The target is the KH type-2 domain of small ribosomal subunit protein uS3 from Thermococcus kodakarensis.

Target sequence: IDEFLEKELRRAGYGGLDIKKTPLGTKVTIFAANPGYVIGRGGRRIRELTRILEKQFGLENPQIEVEEIK

Starting antibody Fv, numbered sequentially along each chain: VH: EVQLVQSGAEVKKPGSSVKVSCKASGGTFRNYAISWVRQAPGQGLEWMGVIIVIRGNANYAQKFQGRVTITADESTSTAYMELSSLRSEDTAVYYCARNLSEDDGPWLFHYWGQGTLVTVSS VL: NFMLTQPHSVSESPGKTVTISCTRSSGSNFGFNVQWYQQRPGSAPTTVIYDDDERPSGVPDRFSGSIDSSSNSASLTISGLKTEDEADYYCQSHGSNIYTAVFGGGTKLTVL

Structure prediction before any mutation:
């Protein structure tokens, strides 16, 4: 997952991830210098990333949060 | 057509709680995020929090953390905002807002309710 | 953890063009995530721009939005000003966490 996000989110200034199990599924925190490029117009990019994490990486009900790094 | 219909105006005493409802129509309620935004008299818009209905989790502005609870009832297509330990500075119009579709981020306020005036006075 | 700063007021004559700025106090560029809301006195806000430059159905094309990455700012431009455009205008974006939101302080537009 980390290698995938590093490649896909280079333009966003990808700075790592944190994954936590929750009662409702999986909380994925993406750290990036430019959160807007992780999210995309209308959230299209982050929804696509969520689908990939679920279908290709098998995460249960992933919820992606994006944190800005300085 | 999308409509967000809020409960009526309320007058509250300091130290009490208020619970404002927001009934949504149009589309499939569980697919949406419902945000709450308030506006004190003569002031700007202030975001309070959001619930993502299908996931059931809420996120709150730090200022309101511990005093606000946002919930949703899928069976009635209704979101609720409860604010506790009321003070006079909580006097405001409280709005609910909804994103356009499940494809849109929860920070997008495409549709707005009519507003609910909450007055806190002794 | 950042602020969105707007001018307190702007004014312009009917038929002219006005631009309302929204500047992010810190962090990275806005990057496709700025909304604009119009609020007439006594009314709920309505959305006039979302995703930087998209107009909801029914919003006239004389309303436009833009981003200036070099100054970390967004702009709402209203051309062909009408007296009905006199309102408060708020910019808004997600917070540092995408499940949070931040509003600008608002700008009162006067059409004289």
């Amino acid at each position: 997952i980390d290698e995938f996000l590093e490649k896909e989110l280079r333009r966003a200034g990808y700075g790592g991830l944190d994954i936590k199990k929750t009662p409702l599924g999986t909380k994925v925190t993406i750290f990036a210098a430019n959160p807007g490029y992780v999210i995309g117009r209308g959230g299209r990019r982050i929804r696509e990333l969520t689908r990939i994490l679920e279908k290709q990486f098998g995460l249960e009900n992933p919820q992606i949060e994006v944190e800005e790094i300085k | 057509e999308v409509q967000l219909v809020q409960s009526g105006a309320e007058v509250k005493k300091p130290g009490s709680s208020v619970k404002v409802s927001c009934k949504a129509s149009g589309g499939t309620f569980r697919n949406y995020a419902i945000s709450w935004v308030r506006q004190a008299p003569g002031q700007g818009l202030e975001w309070m929090g959001v619930i993502i209905v299908i996931r059931g989790n809420a996120n709150y502005a730090q200022k309101f953390q511990g005093r606000v609870t946002i919930t949703a009832d899928e069976s009635t297509s209704t979101a609720y905002m409860e604010l506790s330990s009321l003070r006079s500075e909580d006097t405001a119009v409280y709005y609910c807002a909804r994103n356009l579709s499940e494809d849109d981020g929860p920070w997008l306020f495409h549709y707005w309710g009519q507003g609910t005036l909450v007055t806190v006075s002794s | 953890n950042f602020m969105l700063t707007q001018p307190h007021s702007v004014s312009e004559s009917p038929g002219k063009t006005v631009t309302i700025s929204c500047t992010r106090s810190s962090g990275s560029n806005f990057g496709f995530n700025v909304q604009w809301y119009q609020q007439r006195p006594g009314s709920a806000p309505t959305t006039v721009i979302y995703d930087d430059d998209e107009r909801p159905s029914g919003v006239p094309d004389r309303f436009s939005g833009s981003i200036d990455s070099s100054s970390n700012s967004a702009s709402l431009t209203i051309s062909g000003l009408k007296t009905e455009d006199e309102a408060d205008y708020y910019c808004q974006s997600h917070g540092s966490n995408i499940y949070t939101a931040v509003f600008g302080g608002g700008t009162k537009l006067t059409v004289l």

All structures and binding outcomes here are computed predictions, with no measurements behind them.

## Step 1: heavy D103E, light H94I

Heavy D103 makes a backbone hydrogen bond with target R47, and light H94 grazes target I39. How does the variant's affinity compare with that of the parent sequence, the best design so far?

It is predicted to fall short. No reliable pose emerges, and neither mutation can be blamed alone.

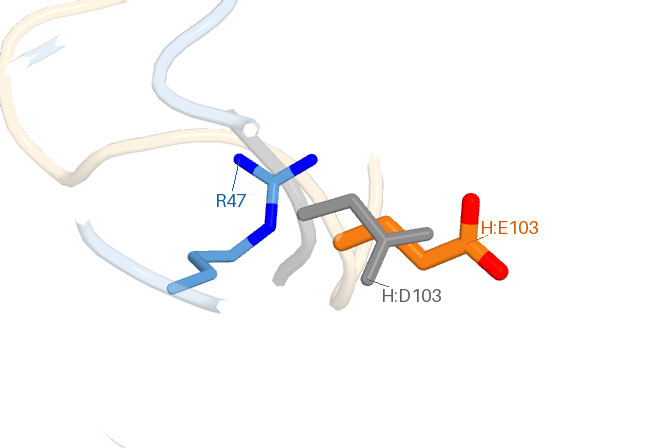
Heavy D103E beside target R47, with the old side chain gray, the new one orange and the target blue. The close-ups each come from a single predicted structure, whose polar contacts are dashed; the description keeps to bonds found in a majority of the models.

## Step 2: heavy D103Y, light G27E and D53W

Heavy D103 bonds to target R47, light G27 skims target E68 and K70, and light D53 forms a salt bridge with target R41. Which way does affinity move?

Downward, in the prediction. The pose is uncertain, but trading two acids for aromatics near arginines plausibly costs electrostatic attraction.

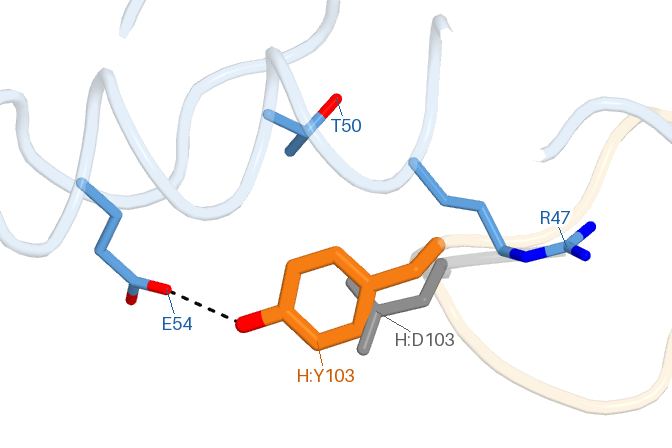
Heavy D103Y with target R47, T50 and E54, the old binder overlaid on the new pose.

## Step 3: heavy I52F, light S28I

Heavy I52 has no stable contact, and light S28 brushes target P35 and E68. Is this variant going to bind worse?

No, about equally, by the computation. Its contacts are unresolved, and the parent sequence stays.

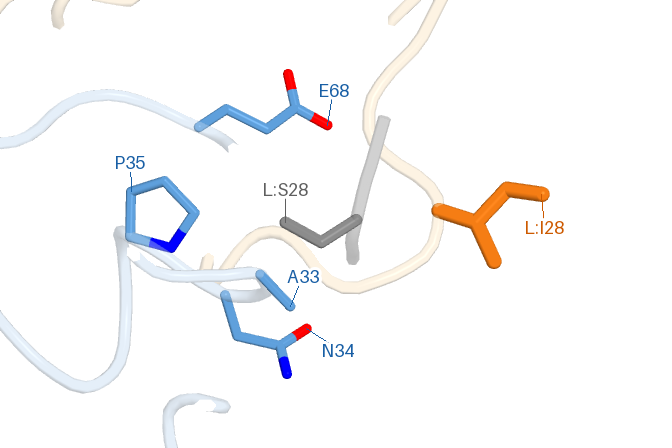
Light S28I with target A33, N34, P35 and E68.

## Step 4: heavy N57T, light F30A

Heavy N57 hydrogen-bonds to target Q63, and light F30 just reaches target G36. True or false: these mutations strengthen binding?

False; predicted binding is essentially unchanged, and neither is kept. In a shifted pose, heavy T57 rests against target L24, heavy N59 takes over the Q63 bond, and light S96 bonds to target V66. Lost contacts at target I39, R41 and G42 may offset these gains.

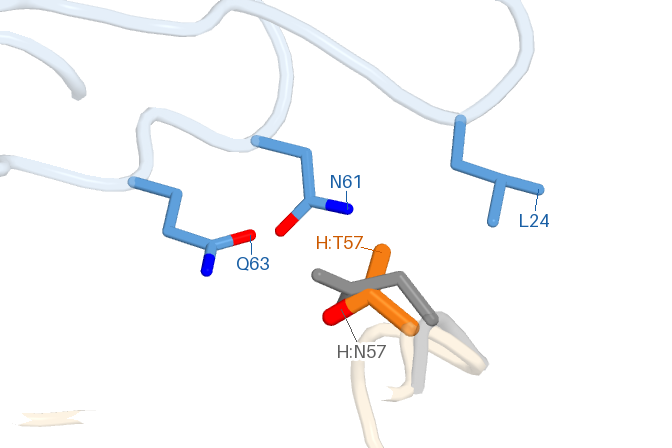
Heavy N57T with target L24, N61 and Q63, the old binder overlaid on the new pose.

## Step 5: light H94M and S96E

Light H94 and S96 lightly touch target I39 and V66, respectively. How does this variant compare with the parent sequence?

Its computed affinity is a close match, and the parent sequence stays. No dependable pose explains the tolerance.

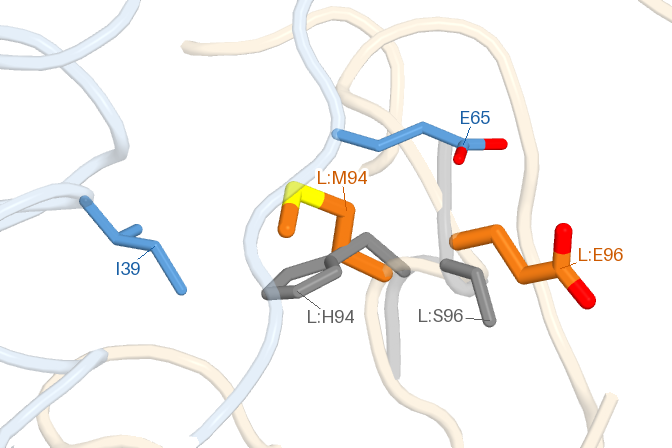
Light S96E and H94M with target I39 and E65, the old binder overlaid on the new pose.

## Step 6: light F30V, E54Y and N97R

Light E54 forms a salt bridge with target R41, while light F30 and N97 graze target G36 and E65, respectively. Where does affinity go?

Predicted affinity goes down. Removing a charge partner of target R41 is a possible cause, though the pose is unresolved and the mutations come together.

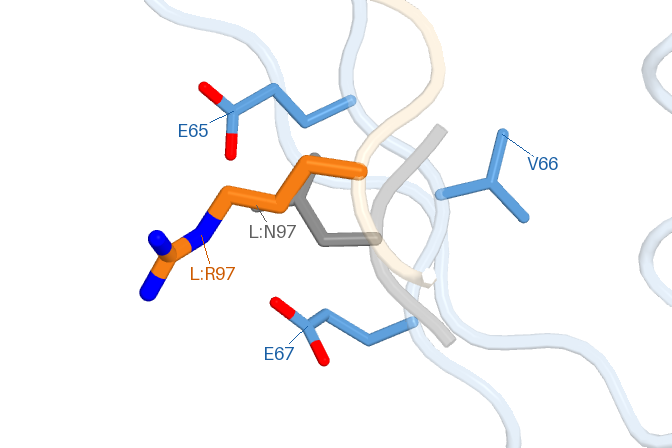
Light N97R with target E65, V66 and E67.

## Step 7: heavy R55N, light S28I

Heavy R55 skims target T50, N61 and P62, and light S28 brushes target P35 and E68. Will this variant bind worse?

Yes, it is predicted to. With no trustworthy pose, the contacts offer no explanation.

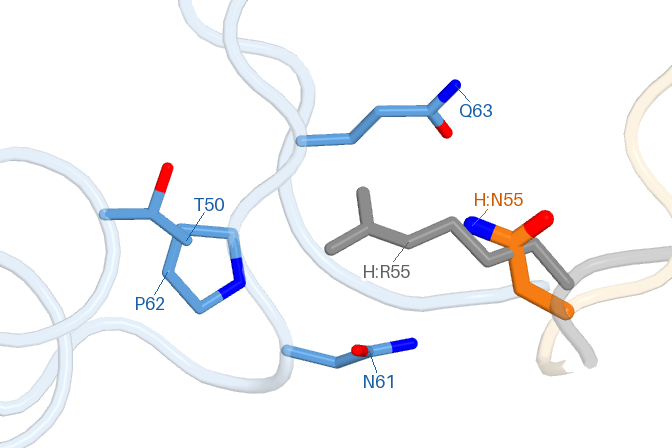
Heavy R55N with target T50, N61, P62 and Q63.

## Step 8: light S28N, S96N and I98G

Light S28 brushes target P35 and E68, light S96 grazes target V66, and light I98 lies against target I39 and I46. True or false: these mutations strengthen binding?

False; modelled binding hardly changes, and none is kept. Light N28 hydrogen-bonds to target A33, N34 and E68, and light N96 pairs backbones with target V66. Glycine gives up hydrophobic packing and light E54 loses its salt bridge, which may cancel the gains.

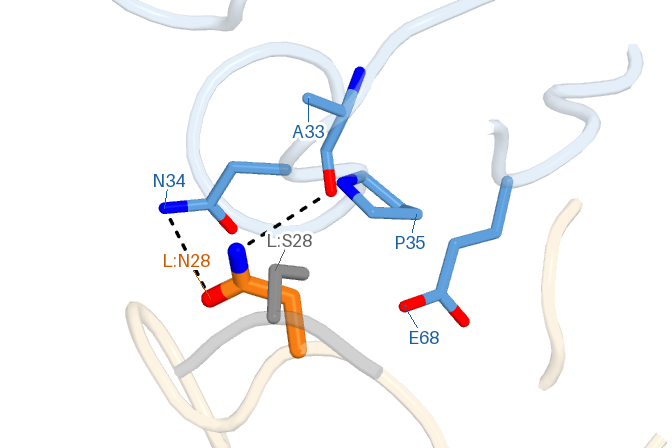
Light S28N with target A33, N34, P35 and E68.

## Step 9: heavy D103Q, light N33Y

Heavy D103 has its backbone bond with target R47, and light N33 just reaches target I39 and G40. How does the variant compare?

Its predicted affinity falls short of the parent sequence's. The pose is unclear; lost charge or crowding of the target loop by tyrosine could be responsible.

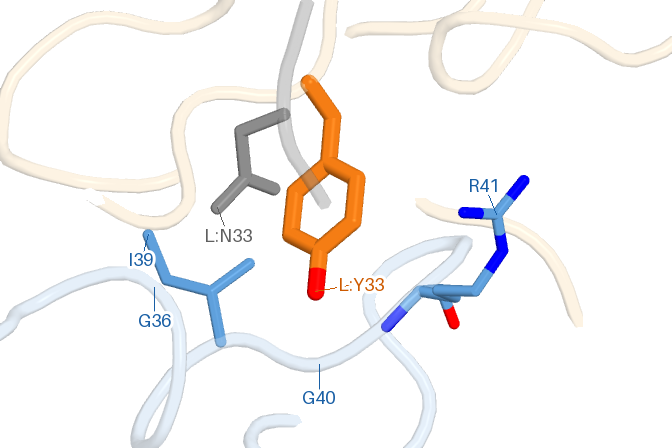
Light N33Y with target G36, I39, G40 and R41.

## Step 10: heavy W107T, light Y99N

Heavy W107 covers target I39 and G43. Light Y99 lies along target Q63 to E65 and hydrogen-bonds to the I64 backbone. Which way does affinity move?

Downward, as computed. No pose is reliable, but small polar side chains probably cannot replace the broad packing surfaces of these aromatics.

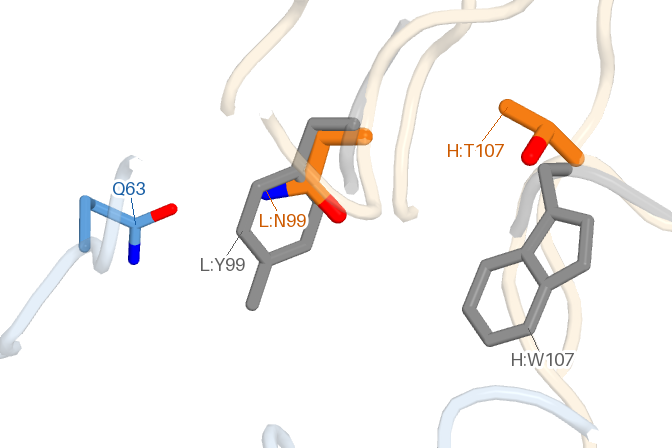
Light Y99N and heavy W107T with target Q63, the old binder overlaid on the new pose.

## Step 11: heavy R55F and N57I, light I98A

Heavy R55 skims target T50, N61 and P62, heavy N57 bonds to target Q63, and light I98 meets target I39 and I46. Is binding going to be worse?

Yes, the prediction is worse. The new contacts are unresolved, leaving the cause open, and the starting design remains the parent sequence.

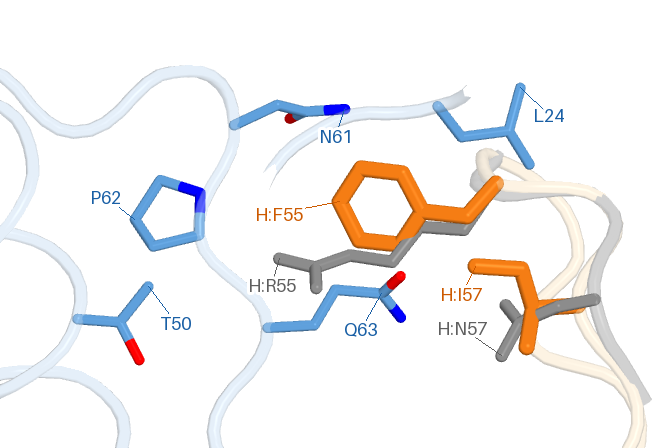
Heavy R55F and N57I with target L24, T50, N61, P62 and Q63.

## Step 12: heavy I52F and N57I, light I98T

Heavy I52 lacks a stable contact, heavy N57 bonds to target Q63, and light I98 meets target I39 and I46. True or false: these mutations strengthen binding?

True, predicted binding improves, and this becomes the parent sequence. Light T98 keeps the packing and adds a hydrogen bond to the target I64 backbone. Heavy F52 grazes target R47, and heavy I57 skims target L24, N61 and Q63. Threonine, with both a methyl and a hydroxyl, may suit a hydrophobic patch beside a strand, although its contribution is not isolated.

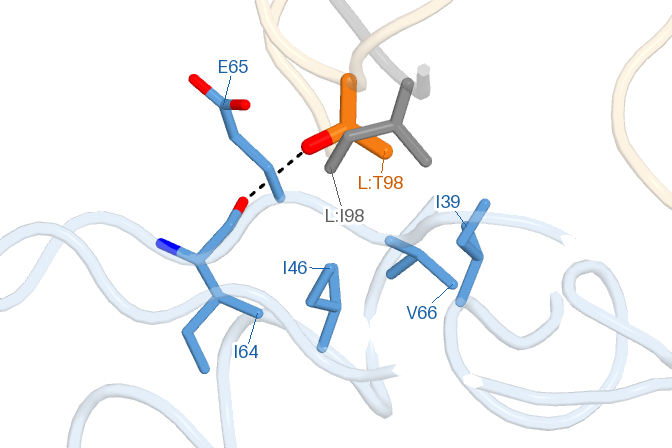
Light I98T with target I39, I46, I64, E65 and V66.

## Step 13: heavy I54S, light S28I

Heavy I54 makes no lasting contact, and light S28 brushes target P35 and E68. How does the variant compare with the new parent sequence?

It slightly outperforms it in the prediction, and both mutations carry forward. Light I28 settles against target P35 and V66, heavy F52 against target R47, and light N29 bonds to target E68. The added packing may help, but steps 3 and 7 suggest that any benefit of light S28I depends on context.

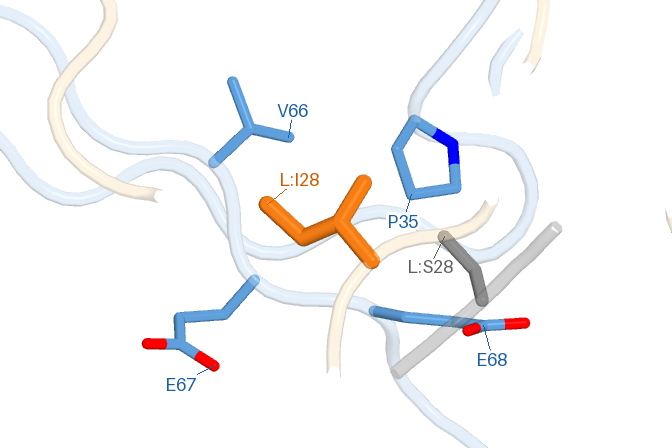
Light S28I with target P35, V66, E67 and E68, the old binder overlaid on the new pose.

## Step 14: heavy R55H and W107Y, light T98Y

Heavy R55 now forms a salt bridge with target E54, and heavy W107 covers target I39, G43 and I46. Light T98 meets target I46 and bonds to the I64 backbone. Where does affinity go?

Far downward, by the computation, with no reliable pose. Tyrosine may be too bulky at light 98, and the heavy mutations may cost packing and charge pairing.

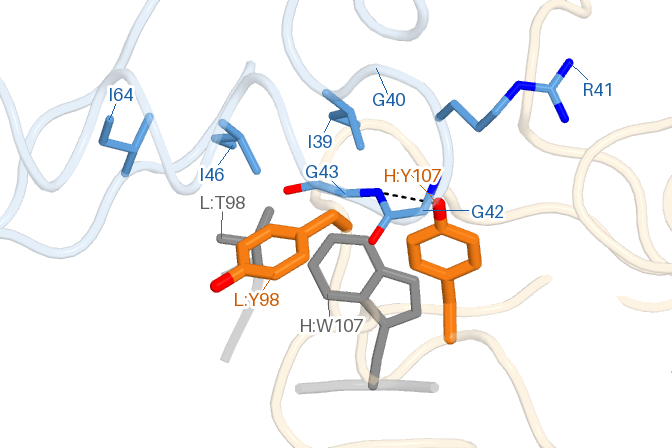
Heavy W107Y and light T98Y with target I39 to G43, I46 and I64.

## Step 15: heavy F52I and N99Q, light I28S

Heavy F52 rests on target R47, heavy N99 has no stable contact, and light I28 meets target P35 and V66. Will this variant bind worse?

Yes, worse, as modelled. Heavy I52 and Q99 make no lasting contact, and light S28 retains only target P35. Heavy D103 switches its salt bridge from target R51 to R44, and heavy N59 loses target Q63. Reduced packing from the two reversions is a plausible cause.

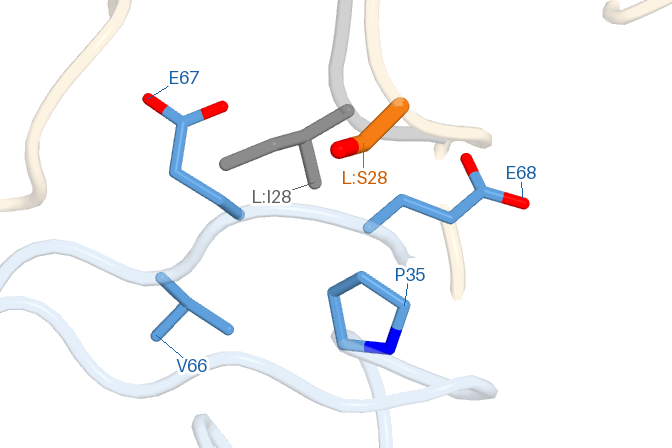
Light I28S with target P35, V66, E67 and E68.

## Step 16: heavy E102K and G105M, light S96Y

Heavy E102 and G105 make backbone hydrogen bonds with target R47 and G42, respectively, and light S96 skims target I64 to V66. True or false: these mutations strengthen binding?

False; predicted binding gets far weaker. The pose is uncertain, but lysine may repel the target's arginines, and replacing glycine may disrupt a close backbone fit.

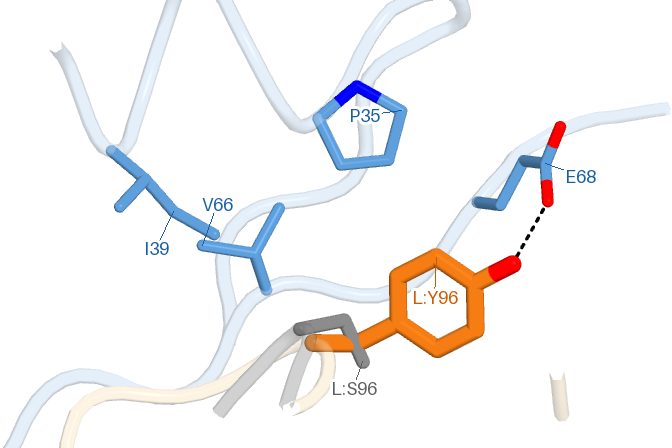
Light S96Y with target P35, I39, V66 and E68, the old binder overlaid on the new pose.

## Step 17: heavy R55N and L108N

Heavy R55 pairs with target E54, and heavy L108 lies against target G42. How does the variant compare with the parent sequence?

It is predicted to outperform it by far, and both mutations are kept. Heavy N55 rests against target N61, while heavy N108 has no stable contact. Heavy I57, heavy W107 and light N29 gain contacts with target L24, G42 and G36, respectively, though heavy W107 and light D51 lose others. Since heavy R55N is part of the setback in step 7, the gain may reflect heavy L108N or the changed background.

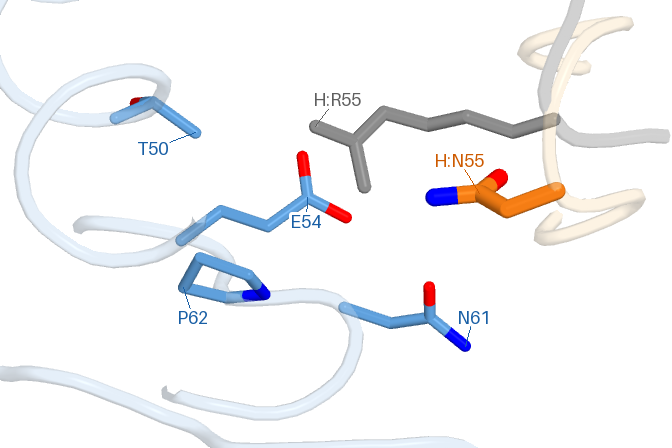
Heavy R55N with target T50, E54, N61 and P62.

## What the target wants

The step 17 design is the best overall, with predicted binding far better than at the start. It carries heavy I52F, I54S, R55N, N57I and L108N, plus light S28I and I98T.

Final sequence: VH: EVQLVQSGAEVKKPGSSVKVSCKASGGTFRNYAISWVRQAPGQGLEWMGVIFVSNGIANYAQKFQGRVTITADESTSTAYMELSSLRSEDTAVYYCARNLSEDDGPWNFHYWGQGTLVTVSS VL: NFMLTQPHSVSESPGKTVTISCTRSSGINFGFNVQWYQQRPGSAPTTVIYDDDERPSGVPDRFSGSIDSSSNSASLTISGLKTEDEADYYCQSHGSNTYTAVFGGGTKLTVL

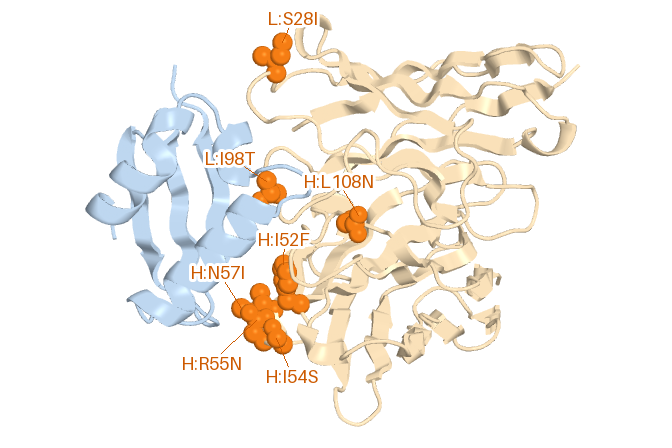
The final complex, with the target pale blue, the binder pale orange and side chains that differ from the start as orange spheres.

The predictions favor acids facing the target's arginines: light D53 and E54 at R41, light D51 and heavy D104 at R44, and heavy D103 at R51. They also favor a close fit to the target's I39 to G43 segment, with glycine at heavy 105, tryptophan at heavy 107 and asparagine at light 33.

Around target Q63 and I64, the favored design uses aromatic light Y99 and polar heavy N59, with compact light T98 against target I39. Hydrophobic heavy F52 and I57 extend the packing to target R47 and L24, and neutral heavy N55 meets target N61.

Because every step combines mutations, these preferences remain inferences. The predictions argue against removing the acids, adding positive charge near the target's arginines, shrinking the central aromatics, or putting bulky side chains at heavy 105, light 33 or light 98.